Minibinder design against a Sphingomonas heme-binding protein

The binder covers a surface of a Sphingomonas heme-binding protein formed by helices, their neighbouring loops and a little of a strand. Small nonpolar side chains dominate one side of this surface, while the other mixes hydrophobic and charged residues.

Target sequence: MPLPSCAGSRSKPKQGSIRYDRFGRHDVTLTLAEAQAMAAAVQDAATTRALQPLAIVVLDAGSHDLVVLRSERAGFYRVEIARAKATSCLGMGLDGAELADRAKAAPAFYAALAATMSGGMLPMPGGVLLRDATGMVVGAVGVSGDTGANDDLAIRDGLTAVRQTS

Starting binder, 67 residues: SELKEKILNHPEFRNAPNYEKGKKALEEIFKDGDVSRDEFIQKLFEALEEFGEDVVESILVVYKSLS

The predicted pose of the binder on its target:
Amino acid sequence: MPLPSCAGSRSKPKQGSIRYDRFGRHDVTLTLAEAQAMAAAVQDAATTRALQPLAIVVLDAGSHDLVVLRSERAGFYRVEIARAKATSCLGMGLDGAELADRAKAAPAFYAALAATMSGGMLPMPGGVLLRDATGMVVGAVGVSGDTGANDDLAIRDGLTAVRQTS
Amino acid sequence: SELKEKILNHPEFRNAPNYEKGKKALEEIFKDGDVSRDEFIQKLFEALEEFGEDVVESILVVYKSLS
């Protein structure tokens, strides 16, 4: 599958209303509605799997919060952990499970990245990049509360559910 | 050390199913005495291979709640 163009003609704005927008223009964005659907699907999957209470964070491609969900029984720093998992995916361009494998092989490198990267580096399962139909990263979801493997399963189920209803 | 004790005695840590493995991870991190905040984070990442992500995450959750 060819990569989508970062500066392709598909991103060209309408002339009049978009001129001022070009300084901060984002050509591909995850909408709030899509982020809400993703978070809800992850929570539904967690309920179906009888997981421990979760925190779920959905970020846009600029690493800004779109949705923050916390089960009232989730530990209250689980949101910060979930966000850090999602931010780390965006910063490295990799899913959390892959980051975890790399960090096990090179712990000093990932500790140095954590000291360097704004927003922290948390190379753990439970973070997944969100991509549009062309494969372009449009955001990330992070989850904390159960095991990392189960957090990933809830995300995988949520992605399947969202894709089936789109 | 004071940080080690605070984590070990925190209710979320003490009551976690992985408490015994988490305790061993903390003992390894602090085996040479107190560590600075940067040293703690470095040692925690070094603990990933032996102790796993779930243990490291449990420690981080408690550590963050103490800050």

All structures and binding effects described here are inferred by computation, and none has been observed experimentally. Each step makes one or more swaps in the parent, the best design up to that point.

Step 1. In comparison to the parent, the binder carrying E12D, F45M and D54R shows a large predicted loss of affinity. No reliable complex emerges. In the parent, E12 grazes target G75, F45 rests on target Y110, A111, A114 and P123, and D54 hydrogen-bonds to the backbone of target G148. Losing the ring or reversing the charge could each be responsible.

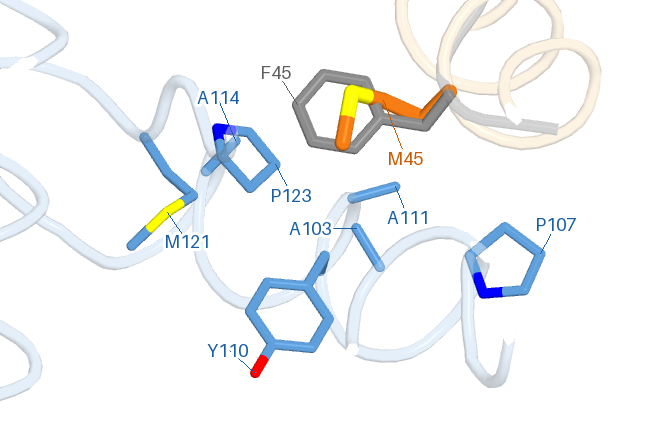
F45M near target Y110, A111, A114 and P123, overlaid on the parent's pose, with the old side chain gray, the new one orange and target residues blue. In every panel, a dashed line is a polar contact in that particular model; the text counts only contacts that most of the models share.

Step 2. Adding E12R, D54N and K64L should make binding much weaker. The model cannot place this variant with confidence. Asparagine removes the charge beside target T147 and G148, leucine replaces a lysine lying against target Y77, and position 12 turns positive. Their effects cannot be separated.

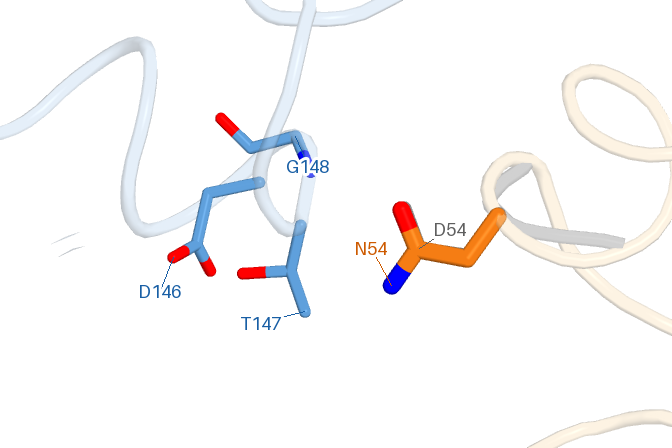
D54N near target D146, T147 and G148, overlaid on the parent's pose.

Step 3. With F45L, L48N and E57Q installed, the binder is expected to be far inferior. Its placement is uncertain. The parent's E57 forms salt bridges with target R78 and K85, which neutral glutamine cannot reproduce. The other swaps shrink the side chain at 45 and make position 48, against target A103, polar.

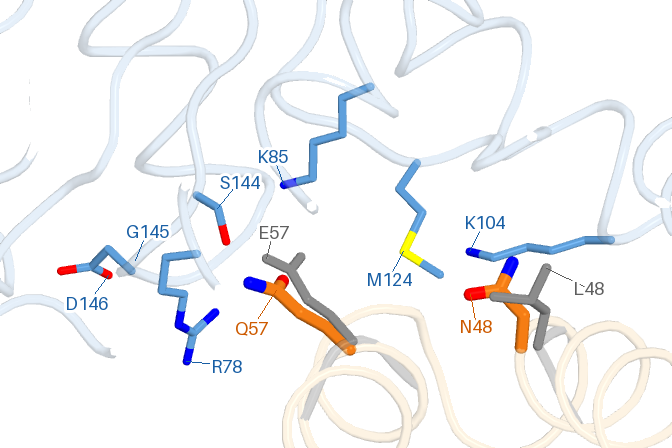
E57Q and L48N near target R78, K85, K104 and M124, overlaid on the parent's pose.

Step 4. The predicted outcome of F45S, V61I and K64I is a large loss of binding, without a dependable structure. Serine is too small to cover the nonpolar patch under F45, a plausible cause. However, the other swaps also alter residues touching target R78 and Y77. The starting design remains the parent.

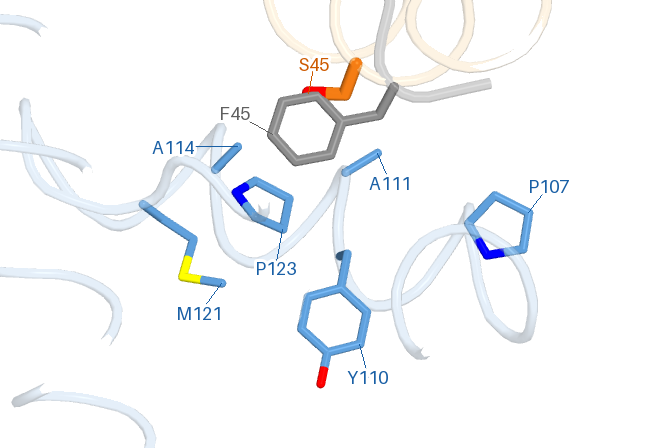
F45S near target Y110, A111, A114 and P123.

Step 5. Introducing E53S raises the predicted affinity, and this variant becomes the parent. The glutamate lies against target A100, K104 and P125 and forms a salt bridge with K104, whereas serine retains only P125. These contacts do not explain the gain, though an exposed salt bridge often contributes little.

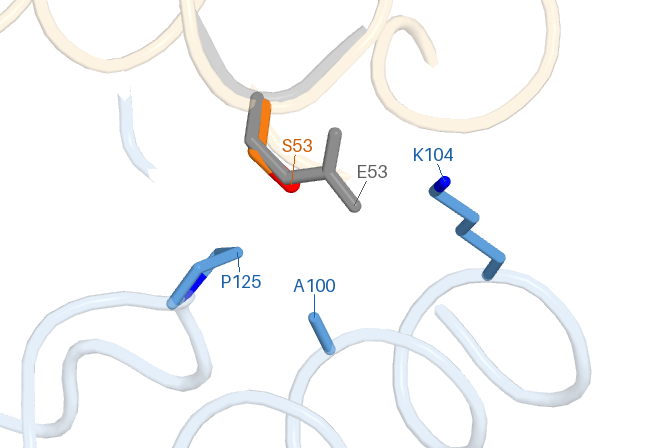
E53S near target A100, K104 and P125.

Step 6. The computed effect of E49M on binding is negative. Both side chains only brush target K104, but binder L48 loses its contact with target A103. Methionine may disturb the local fit while adding no useful packing.

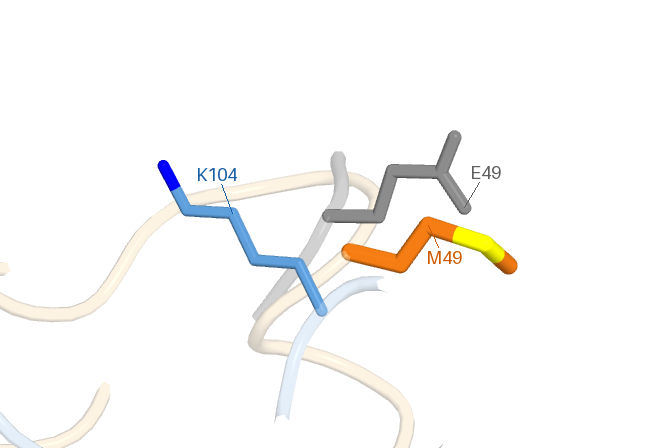
E49M near target K104.

Step 7. Relative to the parent, the binder carrying H10D, E12F and D54E shows a steep fall in predicted affinity. No trustworthy complex results. E12F removes a salt bridge that the current parent makes with target R78, and D54E lengthens the side chain at target G148. H10 has no persistent target contact to lose.

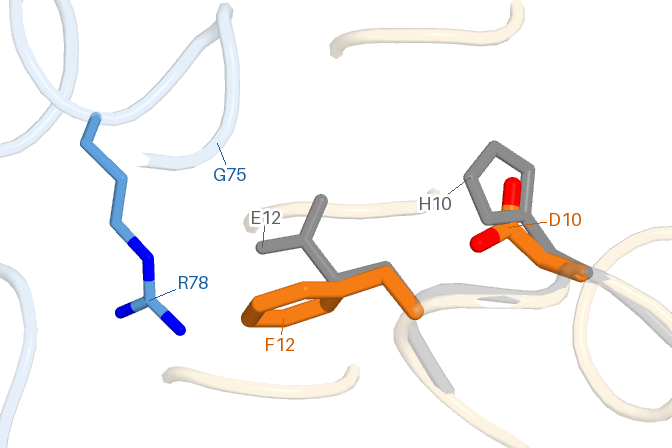
E12F and H10D near target G75 and R78, overlaid on the parent's pose.

Step 8. Adding D54E alone should make binding much weaker. The binder again lacks a reliable placement. Since the charge is unchanged, the extra methylene may spoil the fit against target T147 and the backbone of G148 in this parent.

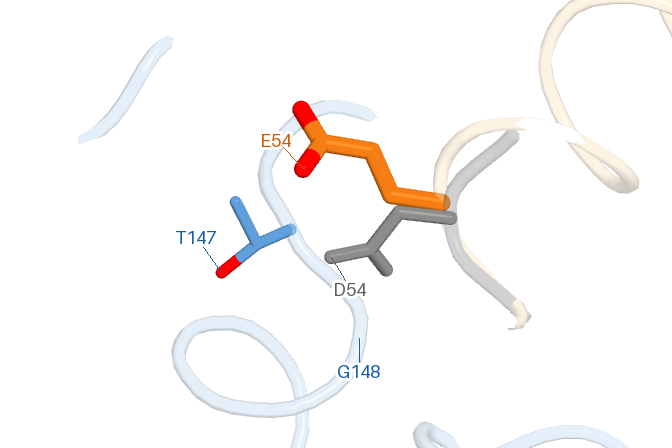
D54E near target T147 and G148.

Step 9. With E12R, I41T and E46R installed, the binder is predicted to be far inferior, and its position is unresolved. Arginine at 12 replaces the partner of target R78 with a like charge, which could repel it. The parent's I41 only skims target A111, and E46 rests on target P107, so those swaps may also contribute.

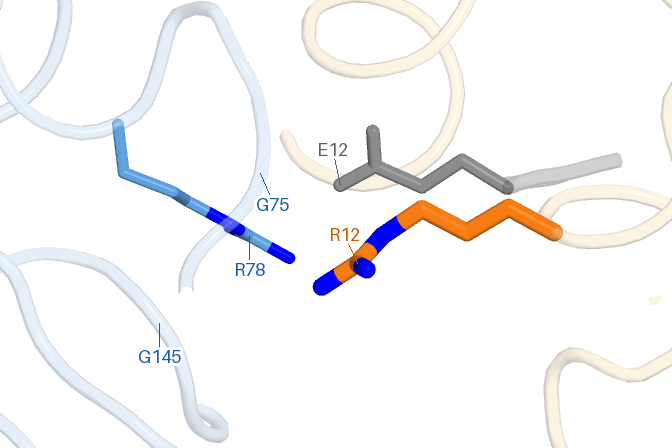
E12R near target G75, R78 and G145.

Step 10. The modelled outcome of E12F, A47L and D54E is a gain in binding, and all three are carried forward. The binder shifts on the target. F12 trades the salt bridge for broad packing across target G75, F76, Y77, R78 and I81, a surface suited to an aromatic ring. E54 keeps the aspartate's contacts, and L47 makes no lasting target contact.

Binder H10 now reaches target F76 and Y77, and binder P17 meets target Q52, while binder Q42, V61 and K64 lose packing. The variant differs from that of step 7 only in keeping H10 and adding L47, so the effect of E12F and D54E together evidently depends on context.

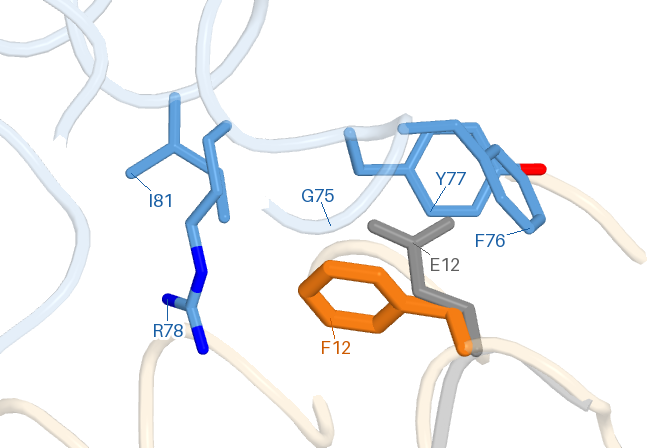
E12F near target G75, F76, Y77, R78 and I81, with both binders superimposed.

Step 11. Introducing F45L, E46P and S58Q sharply lowers the predicted affinity. Leucine keeps target P107, Y110 and A111 but lacks the ring's reach to A114, P123 and M124. Proline still touches target P107, although it may strain the binder's helix, and position 58 loses a faint contact with target R78. Reduced coverage is a likely contributor, but is not isolated.

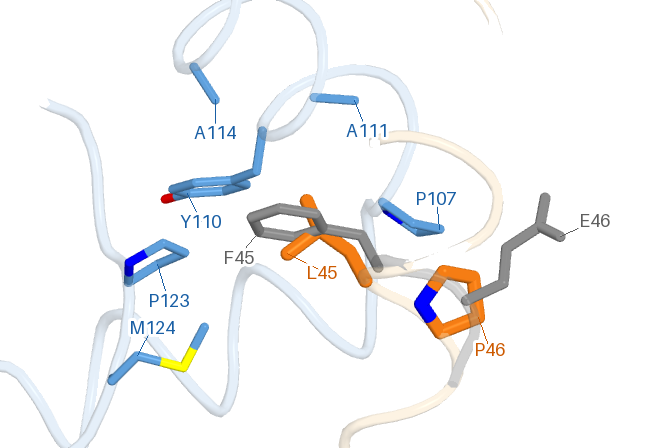
F45L and E46P near target P107, Y110, A114, P123 and M124.

Step 12. The computed effect of P17Q, I41V and E49I is strongly negative, with no credible complex. Valine shortens a side chain packed against target A111 and A115, and glutamine replaces the rigid loop proline at target Q52. The parent's E49 has only marginal contact with target K104.

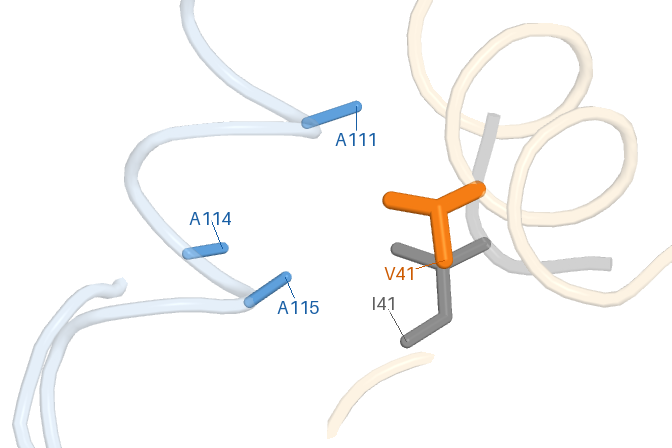
I41V near target A111, A114 and A115.

Step 13. In comparison to the parent, the binder carrying P11L, F12W and E49Q shows a large predicted loss of affinity. It cannot be positioned reliably. Tryptophan may be too bulky for the site of F12, although the swaps at 11 and 49, which lightly touch target F76 and K104 respectively, cloud that reading.

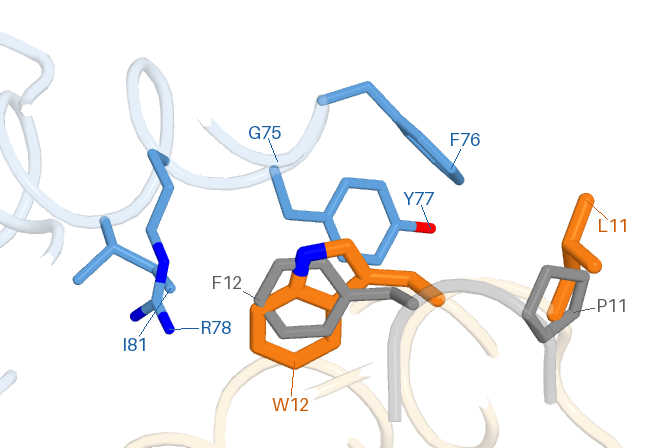
F12W and P11L near target G75, F76, Y77, R78 and I81.

Step 14. Adding K21E, E49K and Y63F should make binding tighter, and this variant becomes the parent. Positions 21 and 63 have no sustained target contact before or after, and position 49 still only grazes target K104. Binder F45 and S53 lose packing with target M124, as does binder L48 with target K104. The contacts leave the gain unexplained.

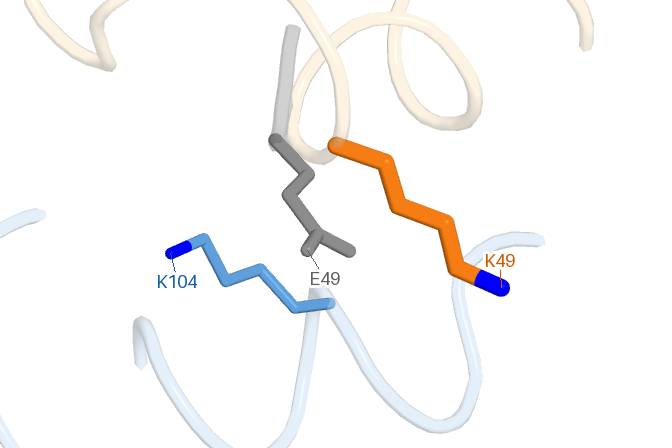
E49K near target K104.

Step 15. With Q42F and E57I installed, the binder is expected to be inferior. F42 turns a light touch into packing on target A108, A111 and A112. I57 keeps target I81 and M124, but gives up the salt bridges to R78 and K85 and a hydrogen bond to S144. These polar losses probably outweigh both the added packing and the removal of a like charge near target D151.

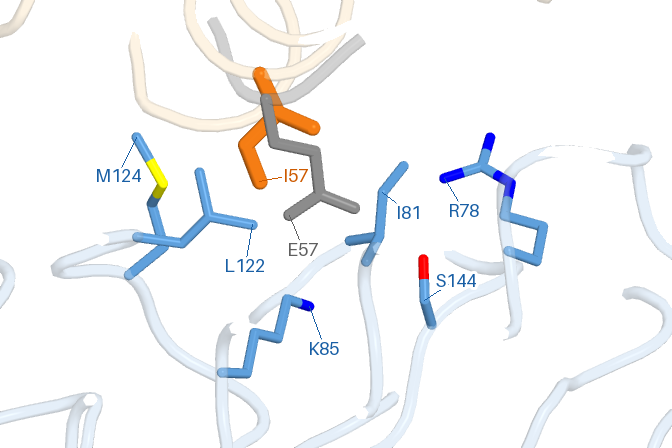
E57I near target R78, I81, K85, M124 and S144.

Step 16. The predicted outcome of K49A and S58D is a gain in binding, and both are carried forward. D58 turns a glancing contact with target R78 into a salt bridge, taking over from binder E57, which now packs against target L122. Alanine withdraws a positive charge from near target K104, and binder F45 and S53 regain target M124. Either swap could supply the benefit.

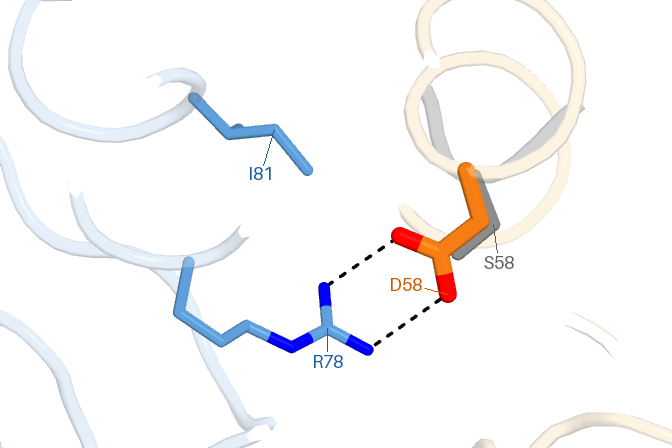
S58D near target R78 and I81.

Step 17. Introducing F12W alone lowers the predicted affinity. Tryptophan keeps target F76, Y77 and R78 but loses G75 and I81. Binder H10, P17 and I41 also lose contacts, while Q42, L48 and E57 gain some. The larger ring appears to fit less well and to nudge the binder aside.

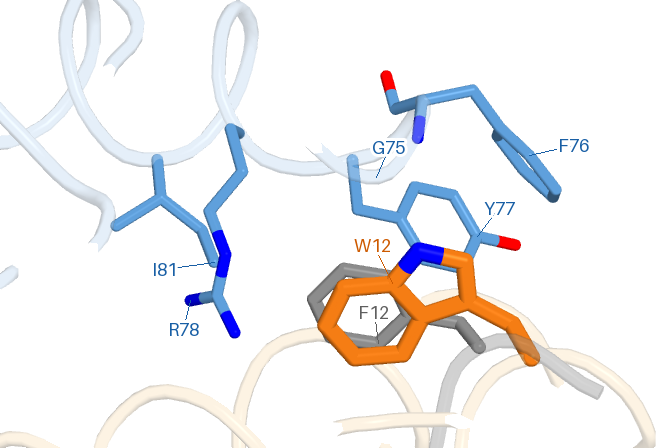
F12W near target G75, F76, Y77, R78 and I81.

Step 18. The computed effect of I41R, L48I and E57K is strongly negative, and no dependable structure results. Lysine replaces the acidic partner of target K85, and arginine brings charge to target A111 and A115. Isoleucine reshapes the side chain against target A103 and M124. Any of these could contribute.

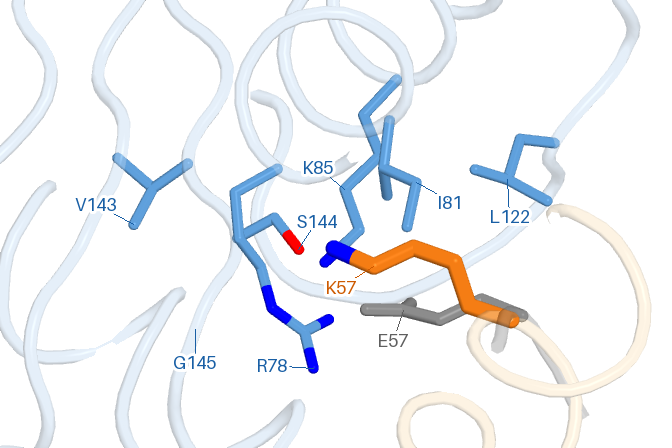
E57K near target R78, K85 and S144, overlaid on the parent's pose.

The best design is that of step 16, which has a confidently modelled interface and is predicted to bind far better than the start. It carries E12F, K21E, A47L, E49A, E53S, D54E, S58D and Y63F.

Final sequence: SELKEKILNHPFFRNAPNYEEGKKALEEIFKDGDVSRDEFIQKLFELLAEFGSEVVEDILVVFKSLS

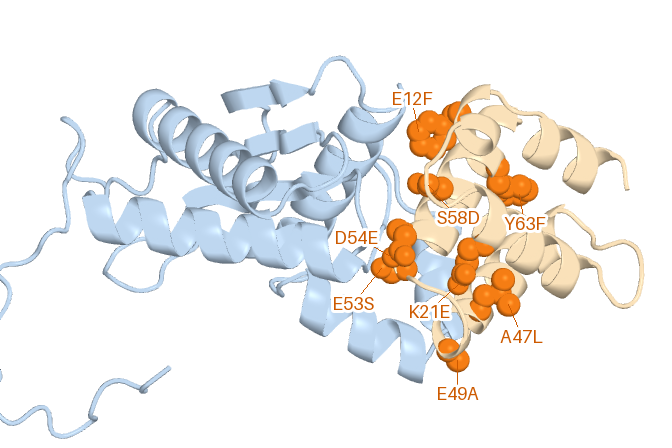
The final complex, with the target pale blue, the binder pale orange and side chains that differ from the start as orange spheres.

The predictions favor phenylalanine at two binder positions: 12, across target G75 to R78 and I81, and 45, over target Y110, A111, A114 and P123. Binder H10, I41 and L48 add packing around them. Acidic side chains suit the charged region, with binder E57 at target K85 and S144, and D58 at target R78. Binder position 54 hydrogen-bonds to the backbone of target G148 as either aspartate or glutamate, the latter tolerated only alongside other swaps. Serine is preferred to glutamate at binder position 53, and alanine is acceptable at 49.

The predictions argue against tryptophan at binder position 12 and methionine at 49. Replacing F45 or removing the negative charge at 57 also appears costly, although those changes occur only in combination with others.